The binder covers a patch of the DUF4911 domain-containing protein from Thermincola where hydrophobic strand and loop residues lie between charged, helical edges. It is a 91-residue helical minibinder. All structures and binding effects here are model predictions, and experiments might show otherwise.

Target: MGRRYKGKFCNRIQPDMLGTGEVYYEVRVDTDKINFFTKILEAHERLAFVVQVDPARGTLGMLSTKSQEHELMQVLQSLPLKIEIL

Starting binder: HESYLRKYVRGMVLLLLLREAVREGSPEAVRRFREEMENFYGFSEKLRERMERESEAALEEGSRESVRRTVRRLRRRLEREYRLYRRRKAQ

A model of the two together, with the target as the first chain:
């Protein structure tokens, strides 16, 4: 079934869709925190775009660049949320 | 289809590179944006032309506010186009 094969999302972003300067992360947060987390990411949209969301599983796909990757991770670590990088 | 997701991702990459080109202003950042623009076909020629026109205008103006507005506007258009194609892939 597509769930096992696709992991966190029905349509998976493949590495060959990205250039050498782009990075893609999938993260999981508690489902009751996903709207809050999404709003935080929109406030930091210069660091990443949310390109996939599965609210039922609390997972998000985020697209960023290598130049902003470190700052993105620092912001994620600073949040008062449990965030699992998948 | 995976080709629709790829087109969507490439469009989003284009917008990330535009924002970096304006923020950094370096020849390398601008080159990456323009290379991506040359290879972007989107979901239609009309979308491609709009992306190119508005992105170049934002790059020329070079202000943080202008690029923010442009990126948000084009991102909404890309998301709408992607949603239209997604509903057709169910079989």
């Amino acid at each position: 079934m597509g769930r096992r094969y696709k992991g966190k999302f029905c349509n998976r972003i493949q590495p060959d869709m990205l250039g050498t300067g782009e990075v893609y992360y999938e993260v999981r947060v508690d489902t009751d925190k996903i709207n809050f987390f999404t709003k935080i990411l929109e406030a930091h949209e210069r660091l990443a775009f949310v390109v996939q969301v599965d609210p039922a599983r609390g997972t998000l796909g985020m697209l960023s660049t290598k130049s902003q990757e470190h700052e993105l991770m620092q912001v994620l670590q600073s949040l008062p949320l449990k965030i699992e990088i998948l | 289809h995976e080709s629709y997701l790829r087109k969507y991702v490439r469009g989003m990459v284009l917008l990330l590179l535009l924002r970096e080109a304006v923020r950094e202003g370096s020849p390398e950042a601008v080159r990456r944006f323009r290379e991506e623009m040359e290879n972007f076909y989107g979901f239609s020629e009309k979308l491609r032309e709009r992306m190119e026109r508005e992105s170049e205008a934002a790059l020329e103006e070079g202000s943080r506010e202008s690029v923010r507005r442009t990126v948000r506007r084009l991102r909404r258009r890309l998301e709408r186009e992607y949603r239209l194609y997604r509903r057709r892939k169910a079989q």

At the start, the binder's first helix runs across the patch. Its L5 and V9 lie against target I13 and M17, M12 against target F49 and V51, and L16 against target F49 and L63 through T65. From the fourth helix, V71 and R75 also reach target F49. Each variant is built on and compared with the best design so far, called the reference. All mutations are in the binder.

With L5M, predicted binding is essentially unaffected. Methionine keeps leucine's contacts with target N11, I13 and M17 and gives up target R12, so a similar-sized hydrophobic side chain seems to serve equally well. The reference keeps L5.

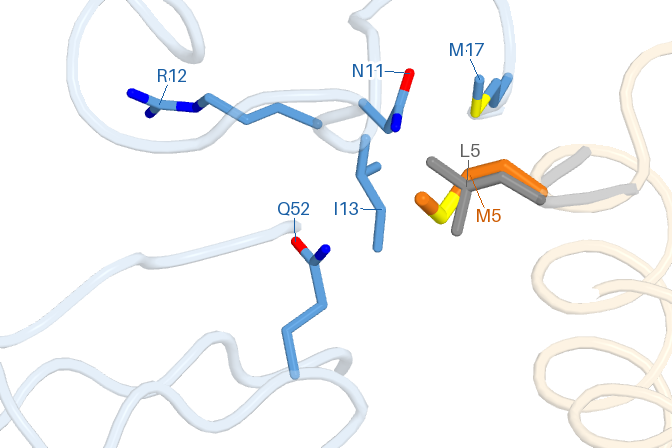
L5M beside target N11, R12, I13, M17 and Q52, with the old side chain gray, the new one orange and target residues blue. Throughout, dashed lines are the polar contacts of just the one model drawn; the discussion ignores those that don't recur across predictions.

Carrying K89N, the modelled complex appears about as stable as the reference. Neither side chain holds a steady target contact from this spot near the end of the fourth helix, which probably explains the indifference. K89 stays.

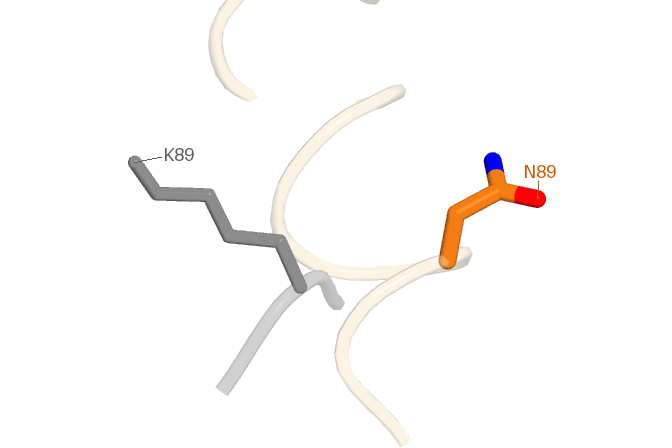
K89N, with the old binder overlaid on the new pose and no target residue near enough to draw.

The binder with M12D is a far weaker predicted hit than the reference. Methionine rests on target F49 and V51, whereas the aspartate variant cannot be placed reliably. Burying a carboxylate against these nonpolar side chains would likely cost hydration and offer nothing in return. M12 is retained.

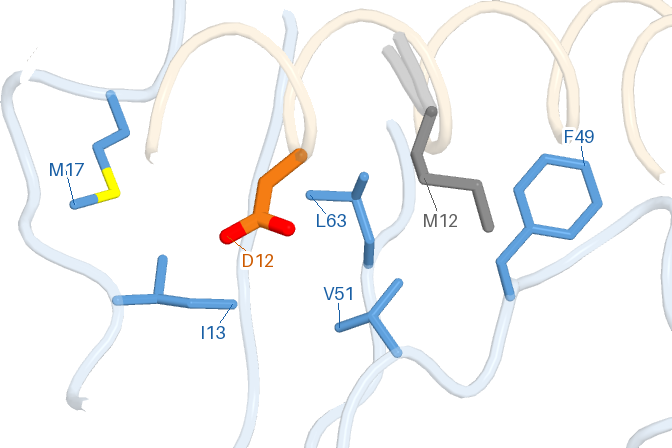
M12D overlaid on the earlier pose, near target I13, M17, F49, V51 and L63.

After E36K, computed binding is better than that of the reference. The glutamate, on the second helix, has no steady partner, while lysine forms a salt bridge with target E22. Binder V9 also gains target L63, and binder R10 loses its hydrogen bond to the target M17 backbone. Matching the charge of this acidic edge is the likely benefit. This variant becomes the reference.

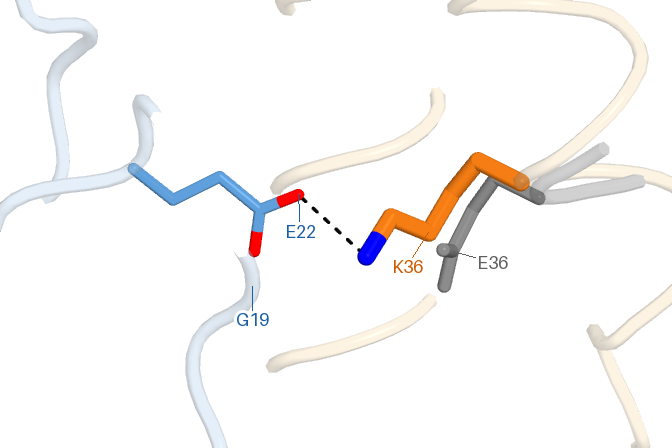
E36K with target G19 and E22.

With L5T/E24L/V71A, predicted binding suffers badly. Binder L5 normally covers target N11, R12, I13 and M17, V71 leans on target F49, and E24 only grazes target S67. The variant has no dependable pose. Shrinking two hydrophobic contact residues is a plausible cause, but the effects cannot be separated, and none of the mutations is kept.

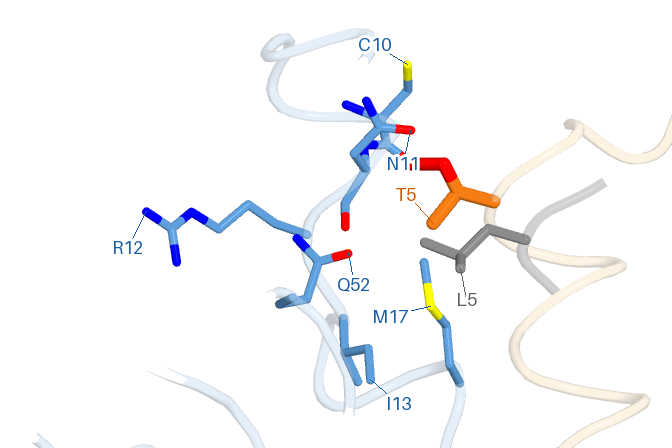
L5T among target C10, N11, R12, I13, M17 and Q52.

Carrying R19D, the complex is predicted to be more stable than the reference. The first-helix arginine lies against target E45 and R46 and forms a salt bridge with E45, while aspartate merely brushes R46. These contacts do not explain the gain, though removing a positive charge beside target R46 may help. D19 joins K36 in the new reference.

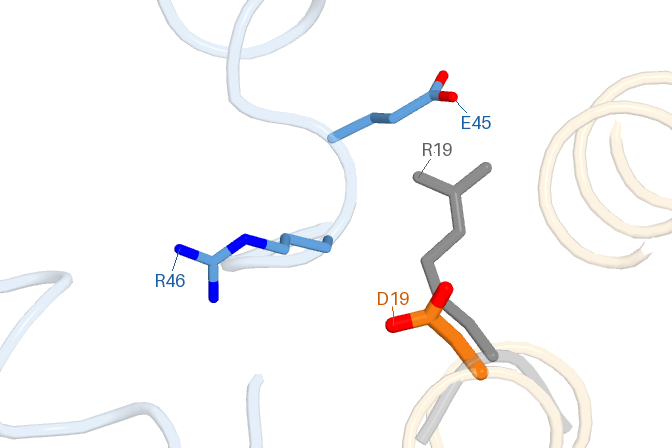
R19D next to target E45 and R46.

The V9Y binder is a much weaker hit in the predictions. Valine sits among target I13, M17 and L63, and with tyrosine no trustworthy placement emerges. The ring is probably too large for the space beneath the helix. V9 remains.

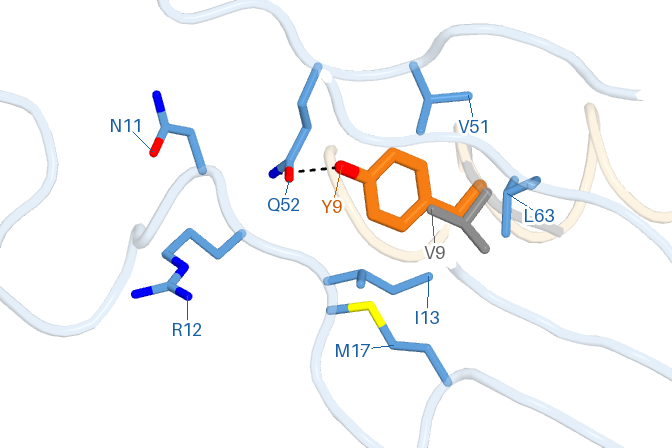
V9Y with target N11, R12, I13, M17, V51, Q52 and L63.

Expected binding after E2D/V13I/R86Y is on par with that of the reference. Binder I13 meets target E22 and L63 just as valine does, and position 86 skims target N11 either way. Binder D2 lets go of target M17, and L5 of target R12. The set looks conservative at the interface and is not adopted.

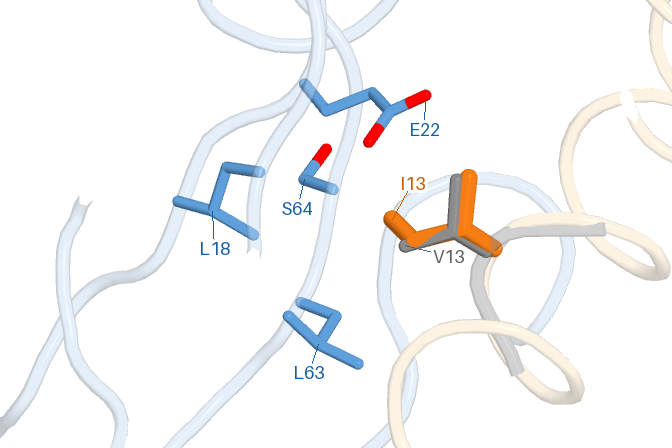
V13I near target L18, E22, L63 and S64.

With E2T/L16F/D19Q, predicted binding improves. Where leucine touches target F49, L63 and S64, F16 leaves L63 and spreads over R46, L47, A48, F49, S64, T65 and Q68. Binder Q19 hydrogen-bonds to the target E45 backbone and rests against target F49, while T2 largely withdraws from target M17.

Nearby, binder E20 trades a hydrogen bond with target S67 for one with Q68, binder R23 meets target R46, and binder R75 forms a salt bridge with target E45. Fuller coverage around target F49 could explain the gain, but no single mutation can be credited. All three enter the reference.

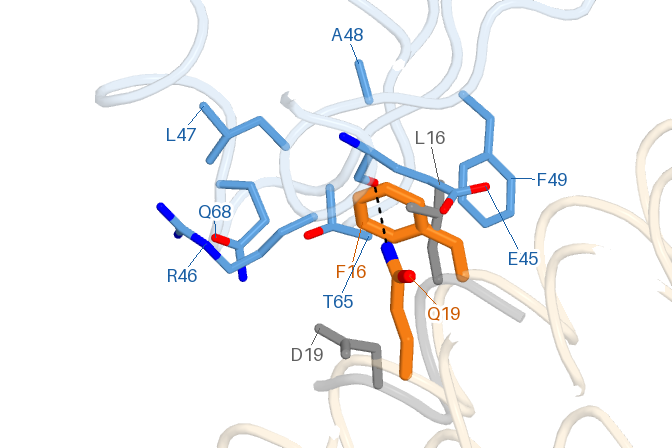
L16F and D19Q with target E45, R46, L47, A48, F49, T65 and Q68.

Carrying L5Y/F16W/R68L, the modelled complex appears far less stable than the reference. Larger rings replace binder L5, by target I13 and M17, and binder F16, by target F49 and T65, while R68 has only a glancing contact with target E45 to lose. The variant's position is uncertain, perhaps through crowding at either ring. The reference stands.

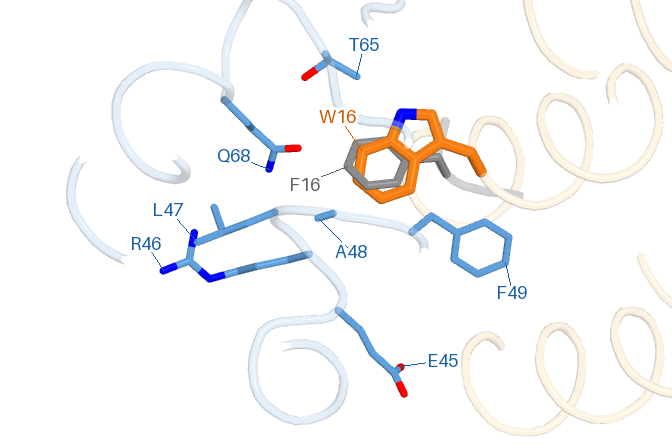
F16W with target E45, R46, L47, A48, F49, T65 and Q68.

The binder with F16W alone is a far weaker predicted hit. Phenylalanine's broad contact, from target R46 to Q68, again gives way to an unresolved pose, suggesting that the indole does not fit. This mutation suffices for a loss like the previous one, leaving the effects of L5Y and R68L unknown. F16 stays.

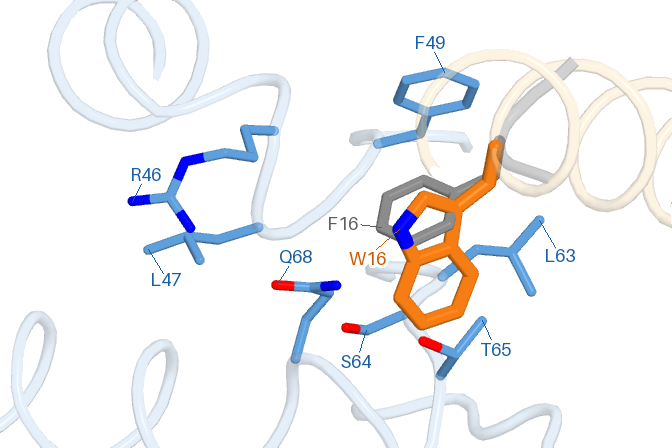
F16W overlaid on the earlier pose, among target R46, L47, F49, L63, S64, T65 and Q68.

After L5E/V13F/R86E, computed binding is much worse than that of the reference. Binder E5 keeps only target M17, and E86 loses faint contacts with target C10 and N11. Binder F13 adds target L18 and S64, but F16 slips off target Q68, and the hydrogen bonds from binder Q19 to target E45 and binder E20 to target T65 disappear. Charge at position 5 or bulk at position 13 could be responsible. The set is dropped.

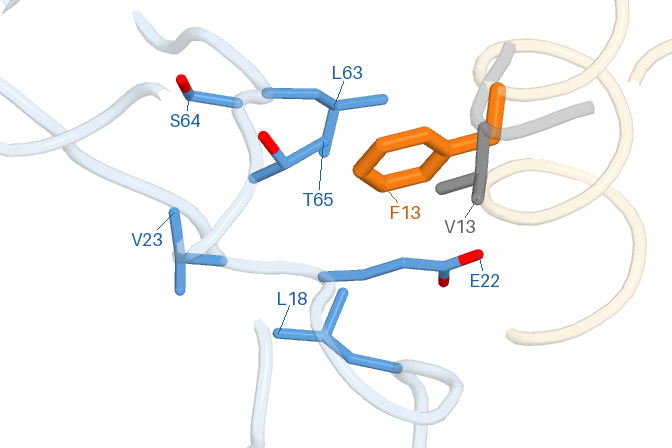
V13F with target L18, E22, V23, L63, S64 and T65.

With F16Y, predicted binding suffers severely. Tyrosine hydrogen-bonds to the backbone of target R46 and L47 but no longer reaches target Q68. Binder M12 and L15 come off target F49, and binder E20 stops leaning on target T65. Making room for the hydroxyl seems to cost more in neighbouring packing than its hydrogen bonds repay. Phenylalanine is kept.

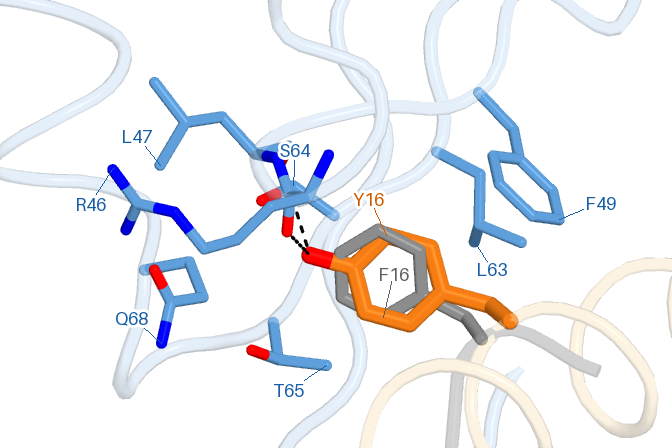
F16Y with target R46, L47, F49, L63, S64, T65 and Q68.

Carrying L15A, the complex appears about as stable as the reference in the model. Alanine still touches target F49 from the first helix, so the rest of the leucine probably contributes little. The reference keeps L15.

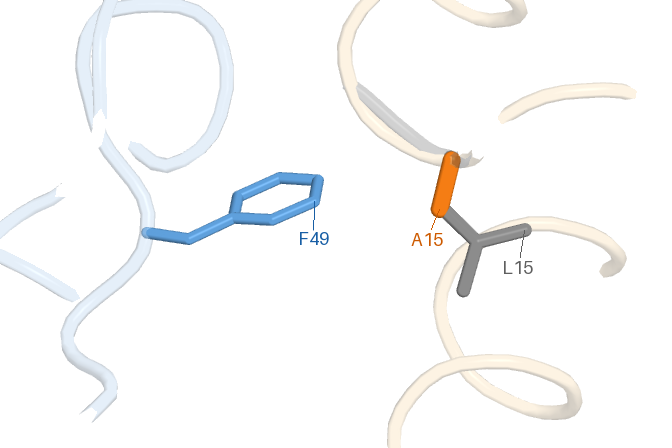
L15A beside target F49.

The V9M binder is predicted to be a far weaker hit than the reference. Methionine keeps target I13, leaves M17 and reaches L18, Y24 and V51, and the pose shifts. Binder L5 and Y8 pick up target F9, but binder M12 loses target F49, and F16 loses target R46 and L47. As with tyrosine, a longer side chain here seems to unseat the helix. Valine stays.

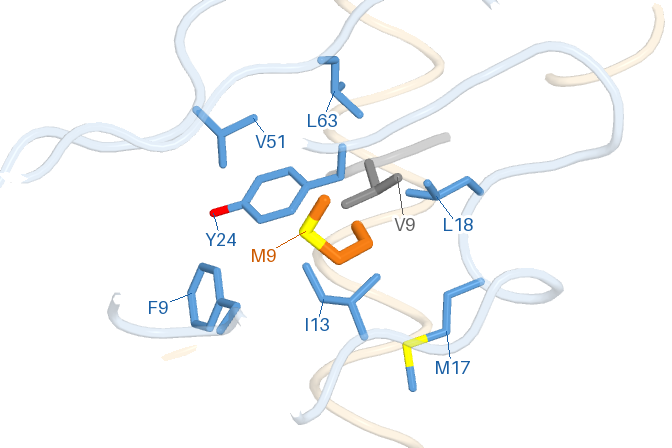
V9M among target F9, I13, M17, L18, Y24, V51 and L63.

Expected binding after L17K is far worse than that of the reference. Leucine only skirts target E22 and T65, while lysine forms a salt bridge with E22. Binder R68 also pairs with target E45, and F16 gains target L63. However, binder F16 and E20 lose their hold on target Q68, and Q19 its bond to the target E45 backbone. With binder K36 already serving target E22, another lysine may add too little to offset that disruption. L17 is retained.

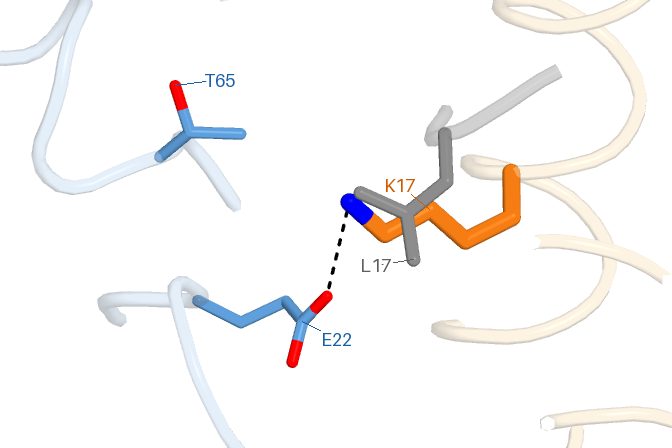
L17K with target E22 and T65.

With M12F, predicted binding falls sharply. Methionine's contacts with target F49 and V51 are replaced by no reliable pose. Taken with M12D, this suggests that the site needs a side chain that is flexible as well as nonpolar. M12 stays.

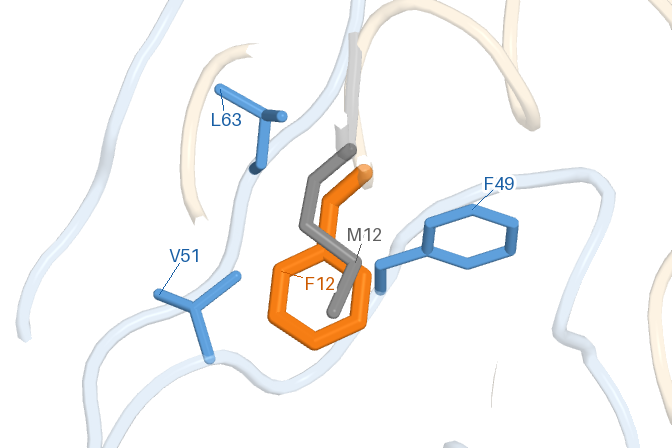
M12F near target F49, V51 and L63.

The best design overall carries E2T/L16F/R19Q/E36K relative to the start. Its predicted binding is far better than the starting binder's, and its interface is modelled with confidence.

Final binder: HTSYLRKYVRGMVLLFLLQEAVREGSPEAVRRFREKMENFYGFSEKLRERMERESEAALEEGSRESVRRTVRRLRRRLEREYRLYRRRKAQ

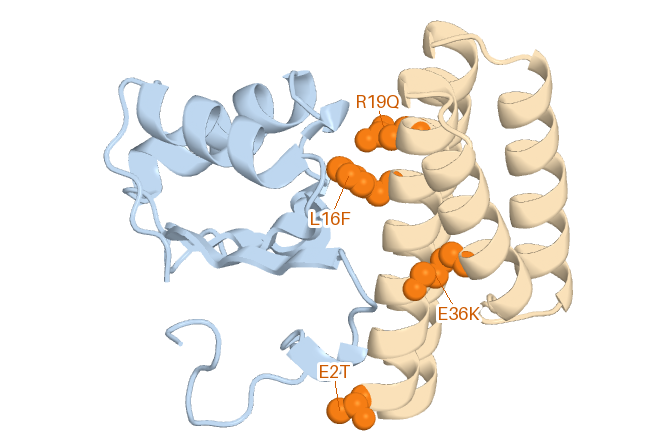
The whole final complex, with the target pale blue, the binder pale orange and side chains that differ from the start as orange spheres.

The predictions favor a first helix whose hydrophobic face is closely sized to the target. They favor small, branched V9 against target I13 and M17, flexible M12 over target F49 and V51, and F16 between target F49 and T65, in preference to tyrosine or tryptophan. Binder position 5 accepts leucine or methionine, position 13 appears to take valine or isoleucine, and position 15 tolerates alanine.

At the edges, the predictions favor K36 opposite target E22, and aspartate or glutamine in place of arginine at binder position 19, although glutamine is tested only alongside other mutations. The best model also pairs binder R6 with target D16, E20 with target T65 and Q68, and R75 with target E45 and the V50 backbone, none of which is probed by mutating those binder residues. The changes to avoid, by these predictions, are extra bulk at V9, M12 or F16, a negative charge at position 12, and new polar contacts that come at the expense of existing packing, as with F16Y and L17K.